# Side-chain swaps in a nanobody against a bacterial RNase H domain

The target was a bacterial RNase H type-1 domain-containing protein.

Target sequence: MHKKIKIYTDGGARGNPGPAGCGAVIIDENNKIVAQYKKYLGEQTNNFAEYSAVILALAEAKKMPLCQGLEIEVLMDSELAVKQLNREYKVKNQELAKLFVKIYNLQHSFKLVNFFHVPREMNRQADLLVNEVIDEAMK

Starting nanobody, numbered sequentially along the chain: EVQLVESGGGLVQPGGSLTLSCAASGFTFSNYIMAWYRQAPGKKRELVAYITEGGSTGYMKSVKGRFTISRDNAKNSVYLQMNSLRAEDTAVYYCAATNSTTLLLYWGQGTLVTVSS

Computed backbone of the complex, before any changes:
């Protein structure tokens, strides 16, 4: 029996670029939500926000004893980001390349990190966190 | 107990057609988003198609126009009609089910599709 942690991530901007946020929902091996995180990013692109969500997720999971040394499944609704993070597509943008390297370094804190594409409809909770943090920032 | 049982896989020639079926039990089928994923040798499992509770669908770019997902809530079943099959469609195909409220993701055991001469 190998324990796995699932993390749903989402990032987005209102405009591209525009006010941006990211969110993460961490689910333990018993399918319980154990943490939710959100972060306002300021003026950013959609792609920057998607990568920032993964960084937020992995950085916070690294702090959690229950995630240490386990497999992490990161579930994202961006097919492009998933293919880039799985090294199927190259990252040519310099700012995204810096975030890619940061994600690569964070992966070493875990037994294995896999990236899966999910439909946006399966990612509603992470999307809600993104909208919440942008709404809060624009008040 | 949640069960997803795929069937309909097999050997088919390029350009041919095949229909995959997935029979579901152990949950209220009409409340679930259903999806097909596939995993080719040496590759990561990837989303192929999905259908929501309300019948909205989506497809990966490489299969759009060739594959059709449908559901029959009376039979607790989801289907994938695959037309114009290509060698790159060769994979184990997995049925998946999820409920957006619980975020649980259930997998079937998979059915092999081989597209070869």
């Amino acid at each position: 029996m190998h324990k796995k942690i699932k993390i749903y991530t989402d990032g987005g901007a209102r405009g591209n670029p525009g006010p941006a946020g990211c969110g993460a929902v961490i689910i333990d091996e018993n399918n319980k939500i154990v943490a939710q995180y959100k972060k306002y990013l300021g003026e950013q692109t959609n792609n920057f926000a998607e990568y920032s969500a993964v960084i937020l997720a992995l950085a916070e999971a690294k702090k959690m004893p229950l995630c240490q040394g386990l497999e992490i499944e990161v579930l994202m609704d961006s097919e492009l980001a998933v293919k880039q993070l799985n090294r199927e597509y190259k990252v040519k943008n310099q700012e995204l390349a810096k975030l890619f390297v940061k994600i690569y370094n964070l992966q070493h804190s875990f037994k294995l990190v896999n990236f899966f594409h999910v439909p946006r409809e399966m990612n509603r909770q992470a999307d809600l966190l993104v909208n919440e943090v942008i709404d809060e920032a624009m008040k | 107990e949640v069960q997803l049982v795929e069937s309909g896989g097999g050997l088919v020639q390029p350009g041919g057609s095949l229909t995959l079926s997935c029979a579901a039990s152990g949950f209220t089928f009409s409340n679930y988003i259903m999806a097909w994923y596939r995993q080719a040798p040496g590759k990561k499992r990837e989303l192929v198609a999905y259908i929501t509770e309300g019948g909205s669908t989506g497809y990966m770019k490489s299969v759009k126009g060739r594959f059709t997902i449908s559901r029959d809530n009376a039979k607790n079943s989801v289907y994938l009609q695959m037309n114009s099959l290509r060698a790159e469609d060769t994979a184990v195909y997995y049925c998946a089910a999820t409920n957006s409220t619980t975020l649980l993701l259930y997998w079937g055991q998979g059915t092999l599709v081989t597209v070869s001469s």

All structures and binding outcomes here were predicted by computer, not measured.

Mutant 1. The swap L105->F, in the binder's CDR3, greatly increased predicted affinity over the starting design. Leucine had only grazed target K6, whereas phenylalanine rested against it. Binder L103 also gained a contact with target V25, and binder W107 with target F116. The broader ring probably filled space that leucine left open and helped its neighbours settle. This mutant became the baseline.

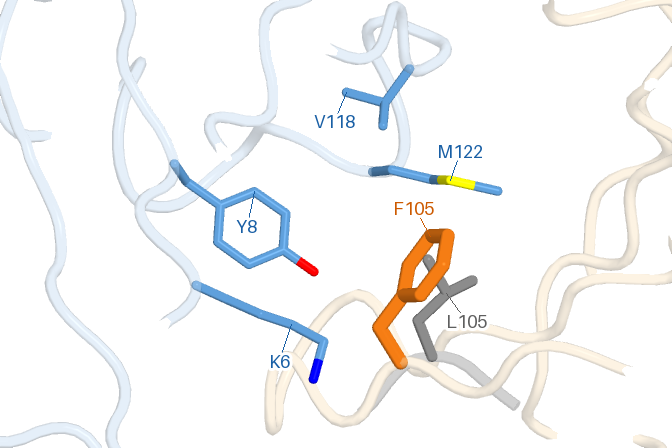
L105->F beside target K6, Y8, V118 and M122, with the old side chain in gray, the new one in orange and target residues in blue. Here and below, any dashes link polar atoms that lie close in one sampled model; the description keeps to bonds found in a majority of the models.

Mutant 2. T52->K, in CDR2, was predicted to be damaging. Both side chains lay against target E121, but lysine formed no salt bridge with it and brought a positive charge close to target R124. Repulsion was the likely cost, and threonine stayed.

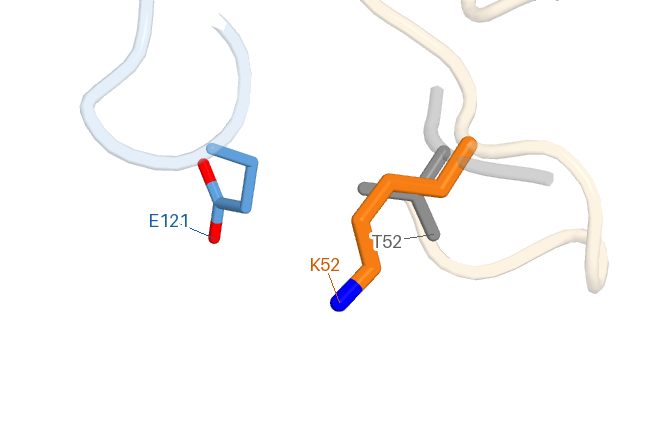
T52->K beside target E121.

Mutant 3. With Y50->T, also in CDR2, predicted affinity decreased sharply. Tyrosine had covered target P119 and E121 and hydrogen-bonded to the glutamate. The mutant could not be placed reliably on the target, so its contacts were unknown, but threonine was presumably too short to replace either the ring or its distant hydroxyl. Y50 was retained.

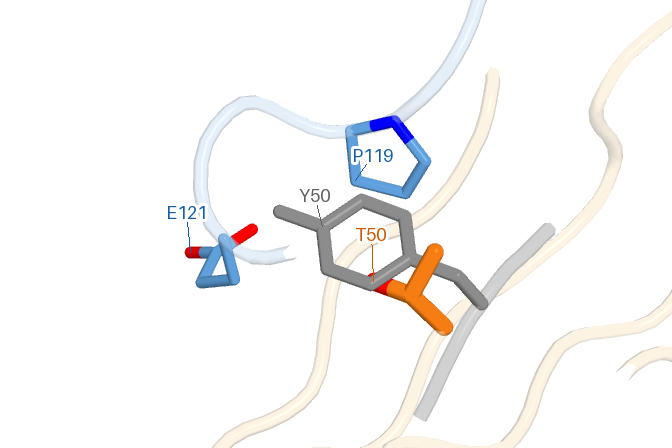
Y50->T with target P119 and E121.

Mutant 4. The predicted effect of S100->E, in CDR3, was negative. Serine had hydrogen-bonded to target R124. Glutamate lay against that residue and bonded to its backbone, while its own backbone bonded to target Q125. Elsewhere, binder K44 gained a hydrogen bond to target N114, and binder W107 lost contact with target F116. Fitting the longer side chain may have cost more than the new bonds returned, and the swap was dropped.

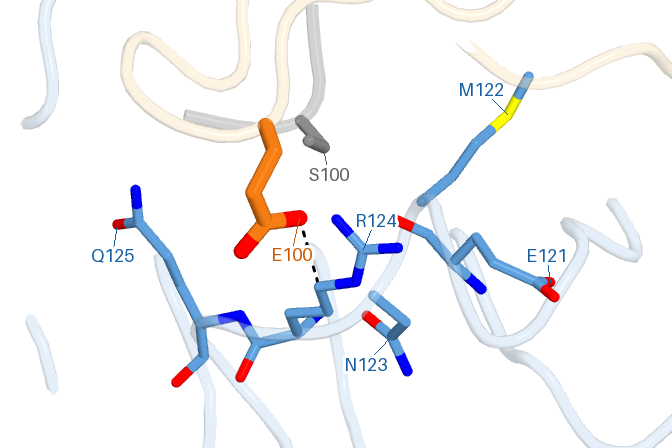
S100->E beside the target stretch from E121 to Q125.

Mutant 5. A binder carrying S100->L was predicted to bind far more weakly than the baseline. No dependable arrangement of the complex emerged. Leucine had no hydroxyl to preserve serine's hydrogen bond with target R124, and its branched bulk may also have crowded the loop. Serine stayed.

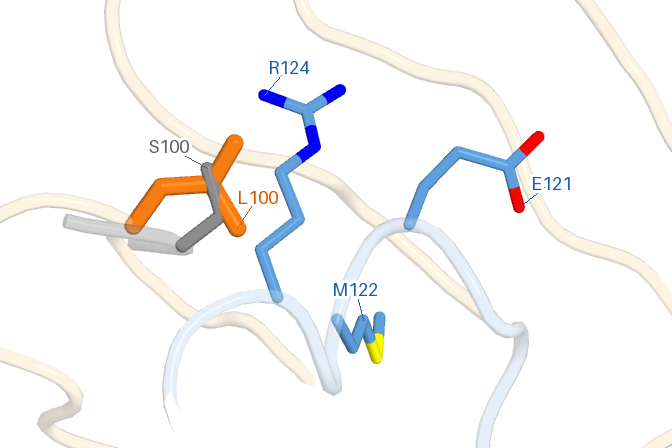
S100->L with target E121, M122 and R124.

Mutant 6. S100->Y was predicted to be severely damaging. Tyrosine leaned on target R124 but did not reproduce the hydrogen bond. With acidic, aliphatic and aromatic replacements all disfavored, the position appeared to need a small side chain, and the baseline was unchanged.

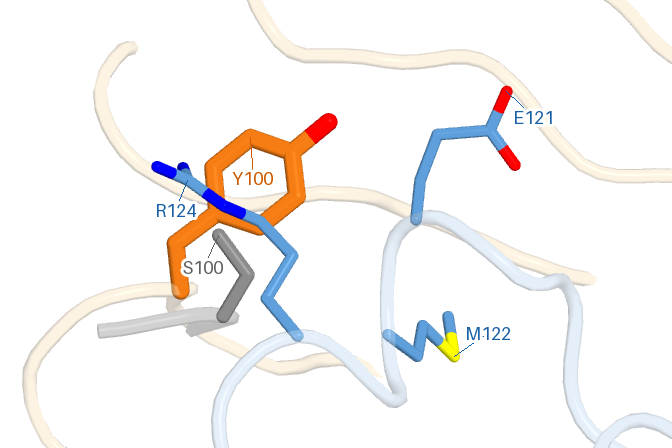
S100->Y with target E121, M122 and R124.

Mutant 7. T98->L, in CDR3, increased predicted affinity. Threonine had contacted target M122, and leucine reached target P119 as well. In the binder's framework, K44 gained a hydrogen bond to target N114 and L47 met target V118. Binder I33 and Y50 no longer pressed against target E121, and the backbone of binder L103 lost its bond to target Y8. The wider nonpolar contact apparently outweighed these losses, and L98 joined F105 in the baseline.

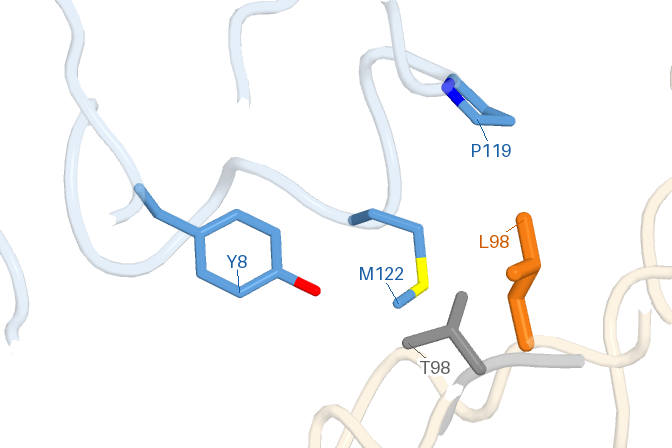
T98->L among target Y8, P119 and M122.

Mutant 8. For L98->V, the predicted effect was negative. Valine kept target M122 but fell short of P119, much as the similarly shaped threonine had. The backbone bond from binder L103 to target Y8 returned, while the framework contacts just gained with target N114 and V118 disappeared. Reach therefore seemed to matter as well as nonpolar character, and leucine was kept.

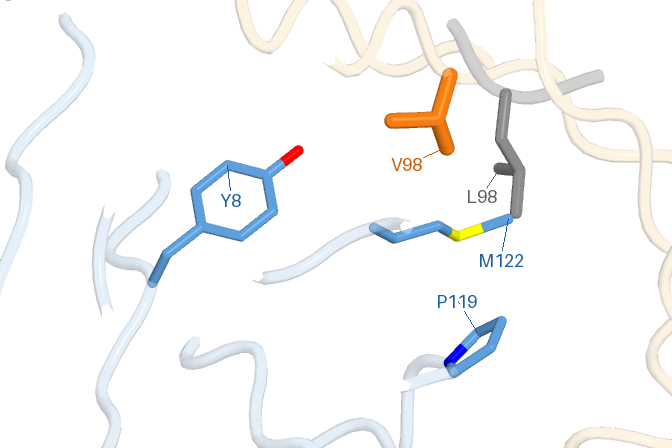
L98->V among target Y8, P119 and M122.

Mutant 9. T101->R, in CDR3, was predicted to be tolerated, with essentially no change. Threonine and arginine each only brushed target Q125, so the added length and charge probably had little to act on. The swap was not carried forward.

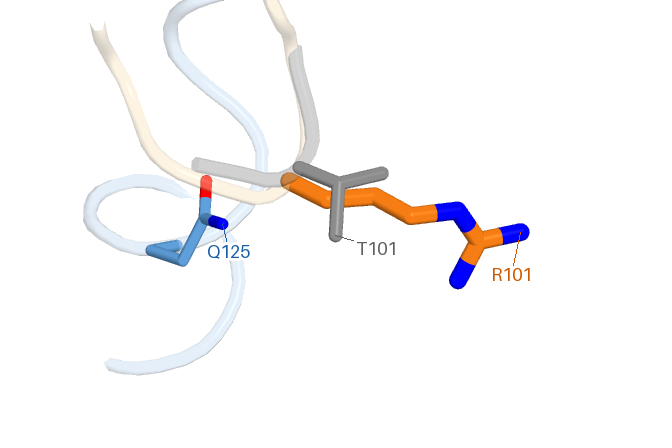
T101->R near target Q125.

Mutant 10. Predicted affinity decreased with F105->D. In the baseline, the ring lay against target V118. Aspartate instead formed a salt bridge with target K6 and hydrogen bonds with target N31, and the nanobody shifted. Binder R45 paired with target E73, but the salt bridge from binder E46 to target K83 was lost, along with the bond from binder Y37 to the backbone of target H117. The new polar contacts seemingly did not repay the loss of the ring and the original seating, so F105 remained.

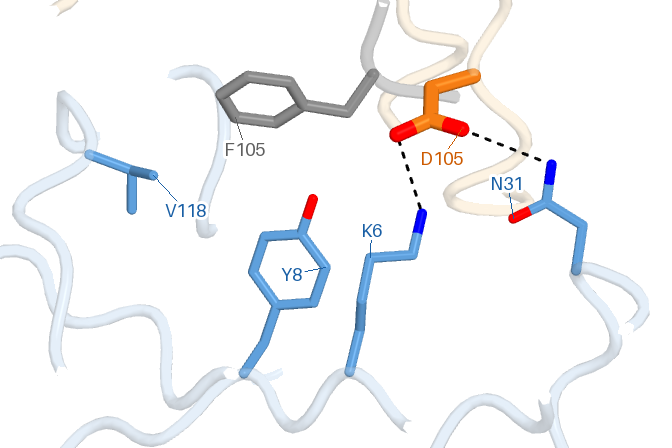
F105->D with target K6, Y8, N31 and V118.

Mutant 11. L98->D had a strongly negative predicted effect. Aspartate hydrogen-bonded to target Y8 and still touched M122, but gave up P119. A salt bridge appeared between binder E53 and target R124, while binder K44 lost its bond to target N114. Burying a carboxylate beside proline and methionine was probably costly, because it would shed water without finding an opposite charge. Leucine stayed.

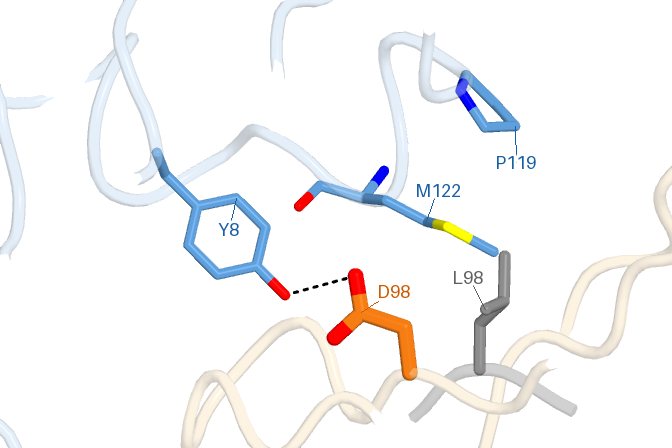
L98->D among target Y8, P119 and M122.

Mutant 12. With L103->N, in CDR3, the binder was predicted to bind more tightly. Leucine had rested on target Y8 and I27. Asparagine hydrogen-bonded to target Y8 and lay against N31, while its backbone bonded to target K6. Binder Y37 and W107 both gained contact with target F116, and binder S100 with target M122. The amide appeared to suit the polar groups here and to let the surrounding interface close up. N103 entered the baseline.

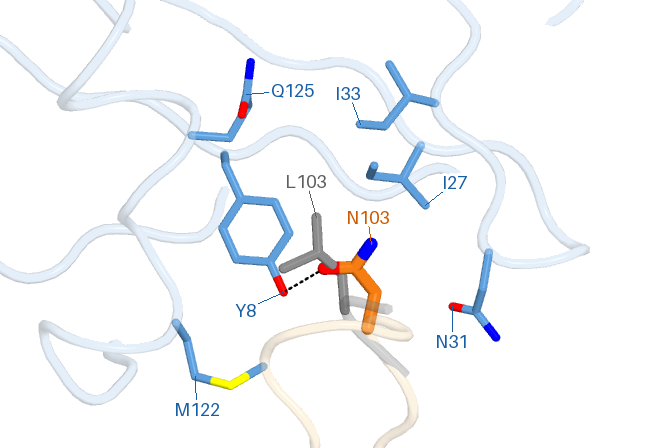
L103->N with target Y8, I27, N31, I33, M122 and Q125.

Mutant 13. N99->H, in CDR3, left predicted affinity about the same. Neither side chain made more than glancing contact with target M122, which suggested a peripheral role. An added contact between binder N103 and target Y8 brought no evident benefit, and the swap was set aside.

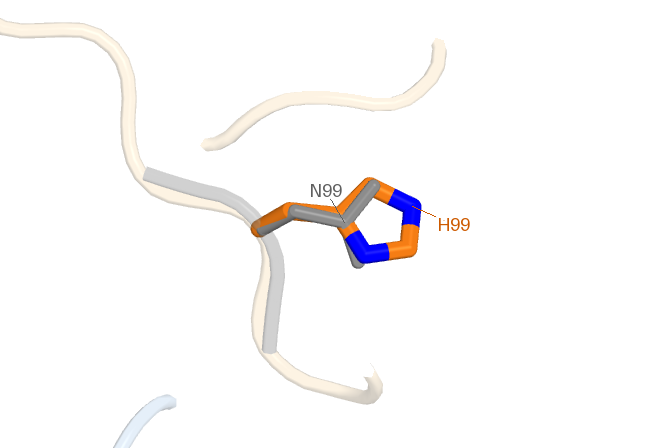
N99->H, with no target residue close enough to be drawn.

Mutant 14. S100->L, now made alongside L98 and N103, greatly decreased predicted affinity. Once again the mutant had no trustworthy placement. In this baseline, serine nestled against target M122 rather than bonding to R124, so loss of that bond could not explain both results. Limited room or a disturbed loop shape was more plausible, and S100 was retained.

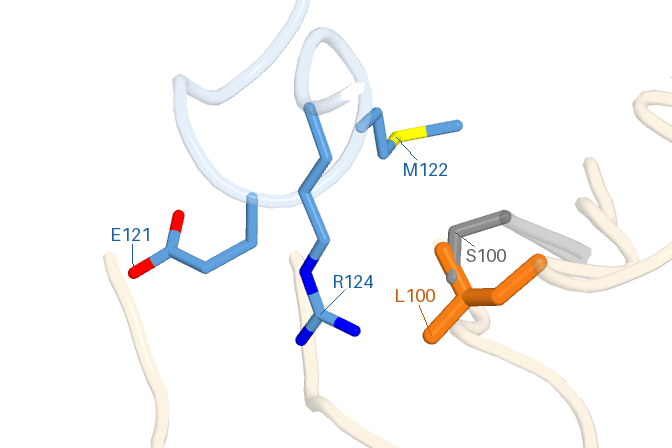
S100->L beside target E121, M122 and R124.

Mutant 15. I33->D, in the binder's CDR1, was predicted to be highly damaging. Isoleucine had spanned target P119, E121 and M122, whereas aspartate kept only M122. The nanobody moved, separating binder Y37 from target F116 and breaking the salt bridge between binder E46 and target K83. Lost nonpolar surface and a negative charge near target E121 were likely causes. Isoleucine stayed.

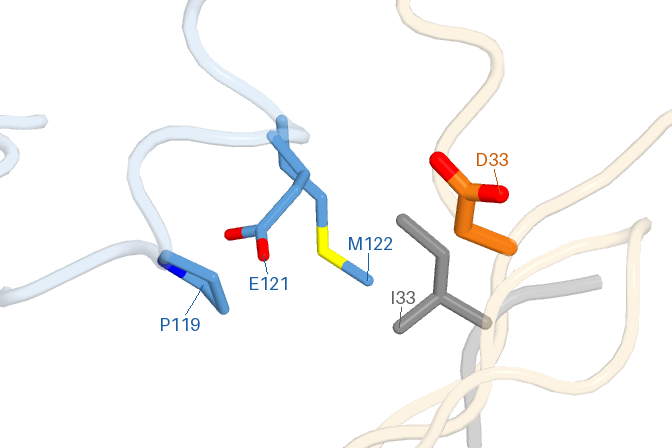
Binder I33->D with target P119, E121 and M122.

Mutant 16. The reversion F105->L was predicted to bind much more weakly. Phenylalanine by now lay against target F116, V118 and M122, while leucine merely skimmed target K6 and F116. Binder N103 also lost its hydrogen bond to target Y8, although the two remained in contact. The ring thus seemed to remain important after the other CDR3 swaps, and it was kept.

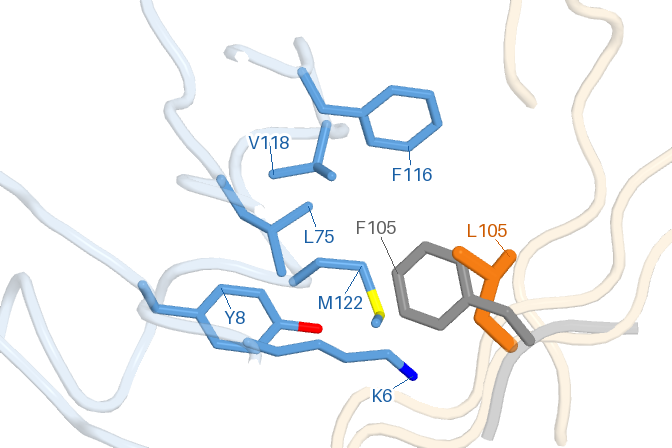
F105->L among target K6, Y8, L75, F116, V118 and M122.

Mutant 17. The predicted effect of T102->E, in CDR3, was neutral. Both residues scarcely reached target N31. Binder N103 lost its hydrogen bond to target Y8 without an evident penalty, suggesting that this bond alone did not account for the benefit of asparagine. The swap was not adopted.

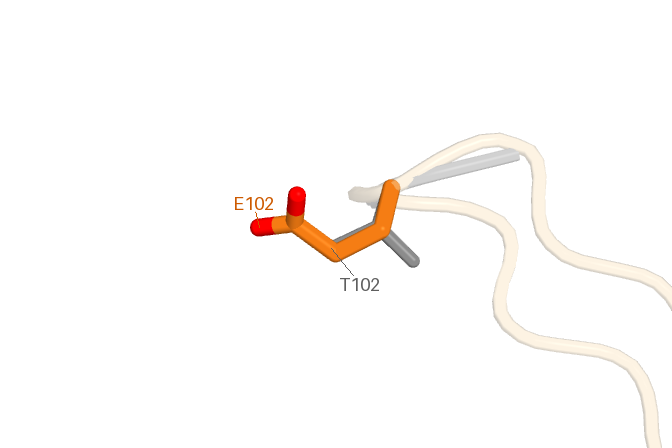
T102->E, with no target residue near enough to be shown.

The best design was mutant 12, which carried T98->L + L103->N + L105->F. Its interface was modelled with confidence, and it was predicted to bind far more tightly than the starting nanobody.

Final sequence: EVQLVESGGGLVQPGGSLTLSCAASGFTFSNYIMAWYRQAPGKKRELVAYITEGGSTGYMKSVKGRFTISRDNAKNSVYLQMNSLRAEDTAVYYCAALNSTTNLFYWGQGTLVTVSS

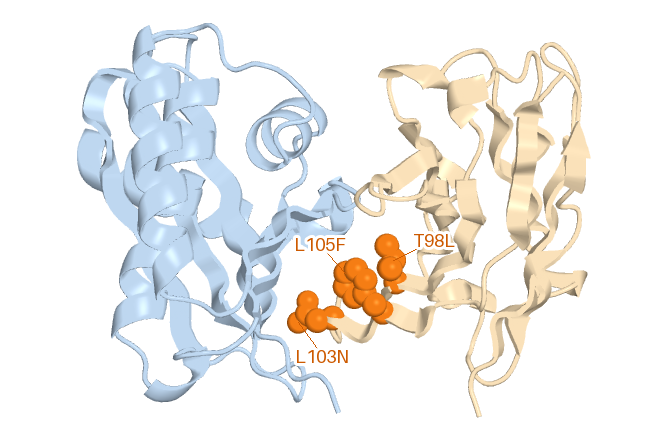
The whole final complex, with the target in pale blue, the binder in pale orange and the side chains that differ from the start as orange spheres.

Overall, the predictions favored a binder that covered the target stretch from F116 to M122 with nonpolar side chains of sufficient reach. On the binder, this meant an aromatic ring at 105 against target F116, V118 and M122, leucine at 98 spanning target P119 and M122, and isoleucine at 33 over target P119, E121 and M122. Binder Y50 supplied both a ring for target P119 and a hydrogen bond for E121.

Around this core, the predictions favored compact, uncharged polar residues: threonine at binder position 52, serine at 100, and asparagine at 103 facing target K6, Y8 and N31. The framework also took part, although no swap tested it. Binder Y37, L47 and W107 met target residues from F116 to P119, binder K44 bonded to target N114, and binder E46 paired with target K83.

The predictions disfavored aspartate at binder positions 33, 98 and 105, smaller side chains at 50, 98 and 105, larger ones at 100, and lysine at 52 near target R124. The swaps tried at 99, 101 and 102 made little difference. New hydrogen bonds or salt bridges did not raise predicted affinity when they came with a charged residue in the nonpolar core.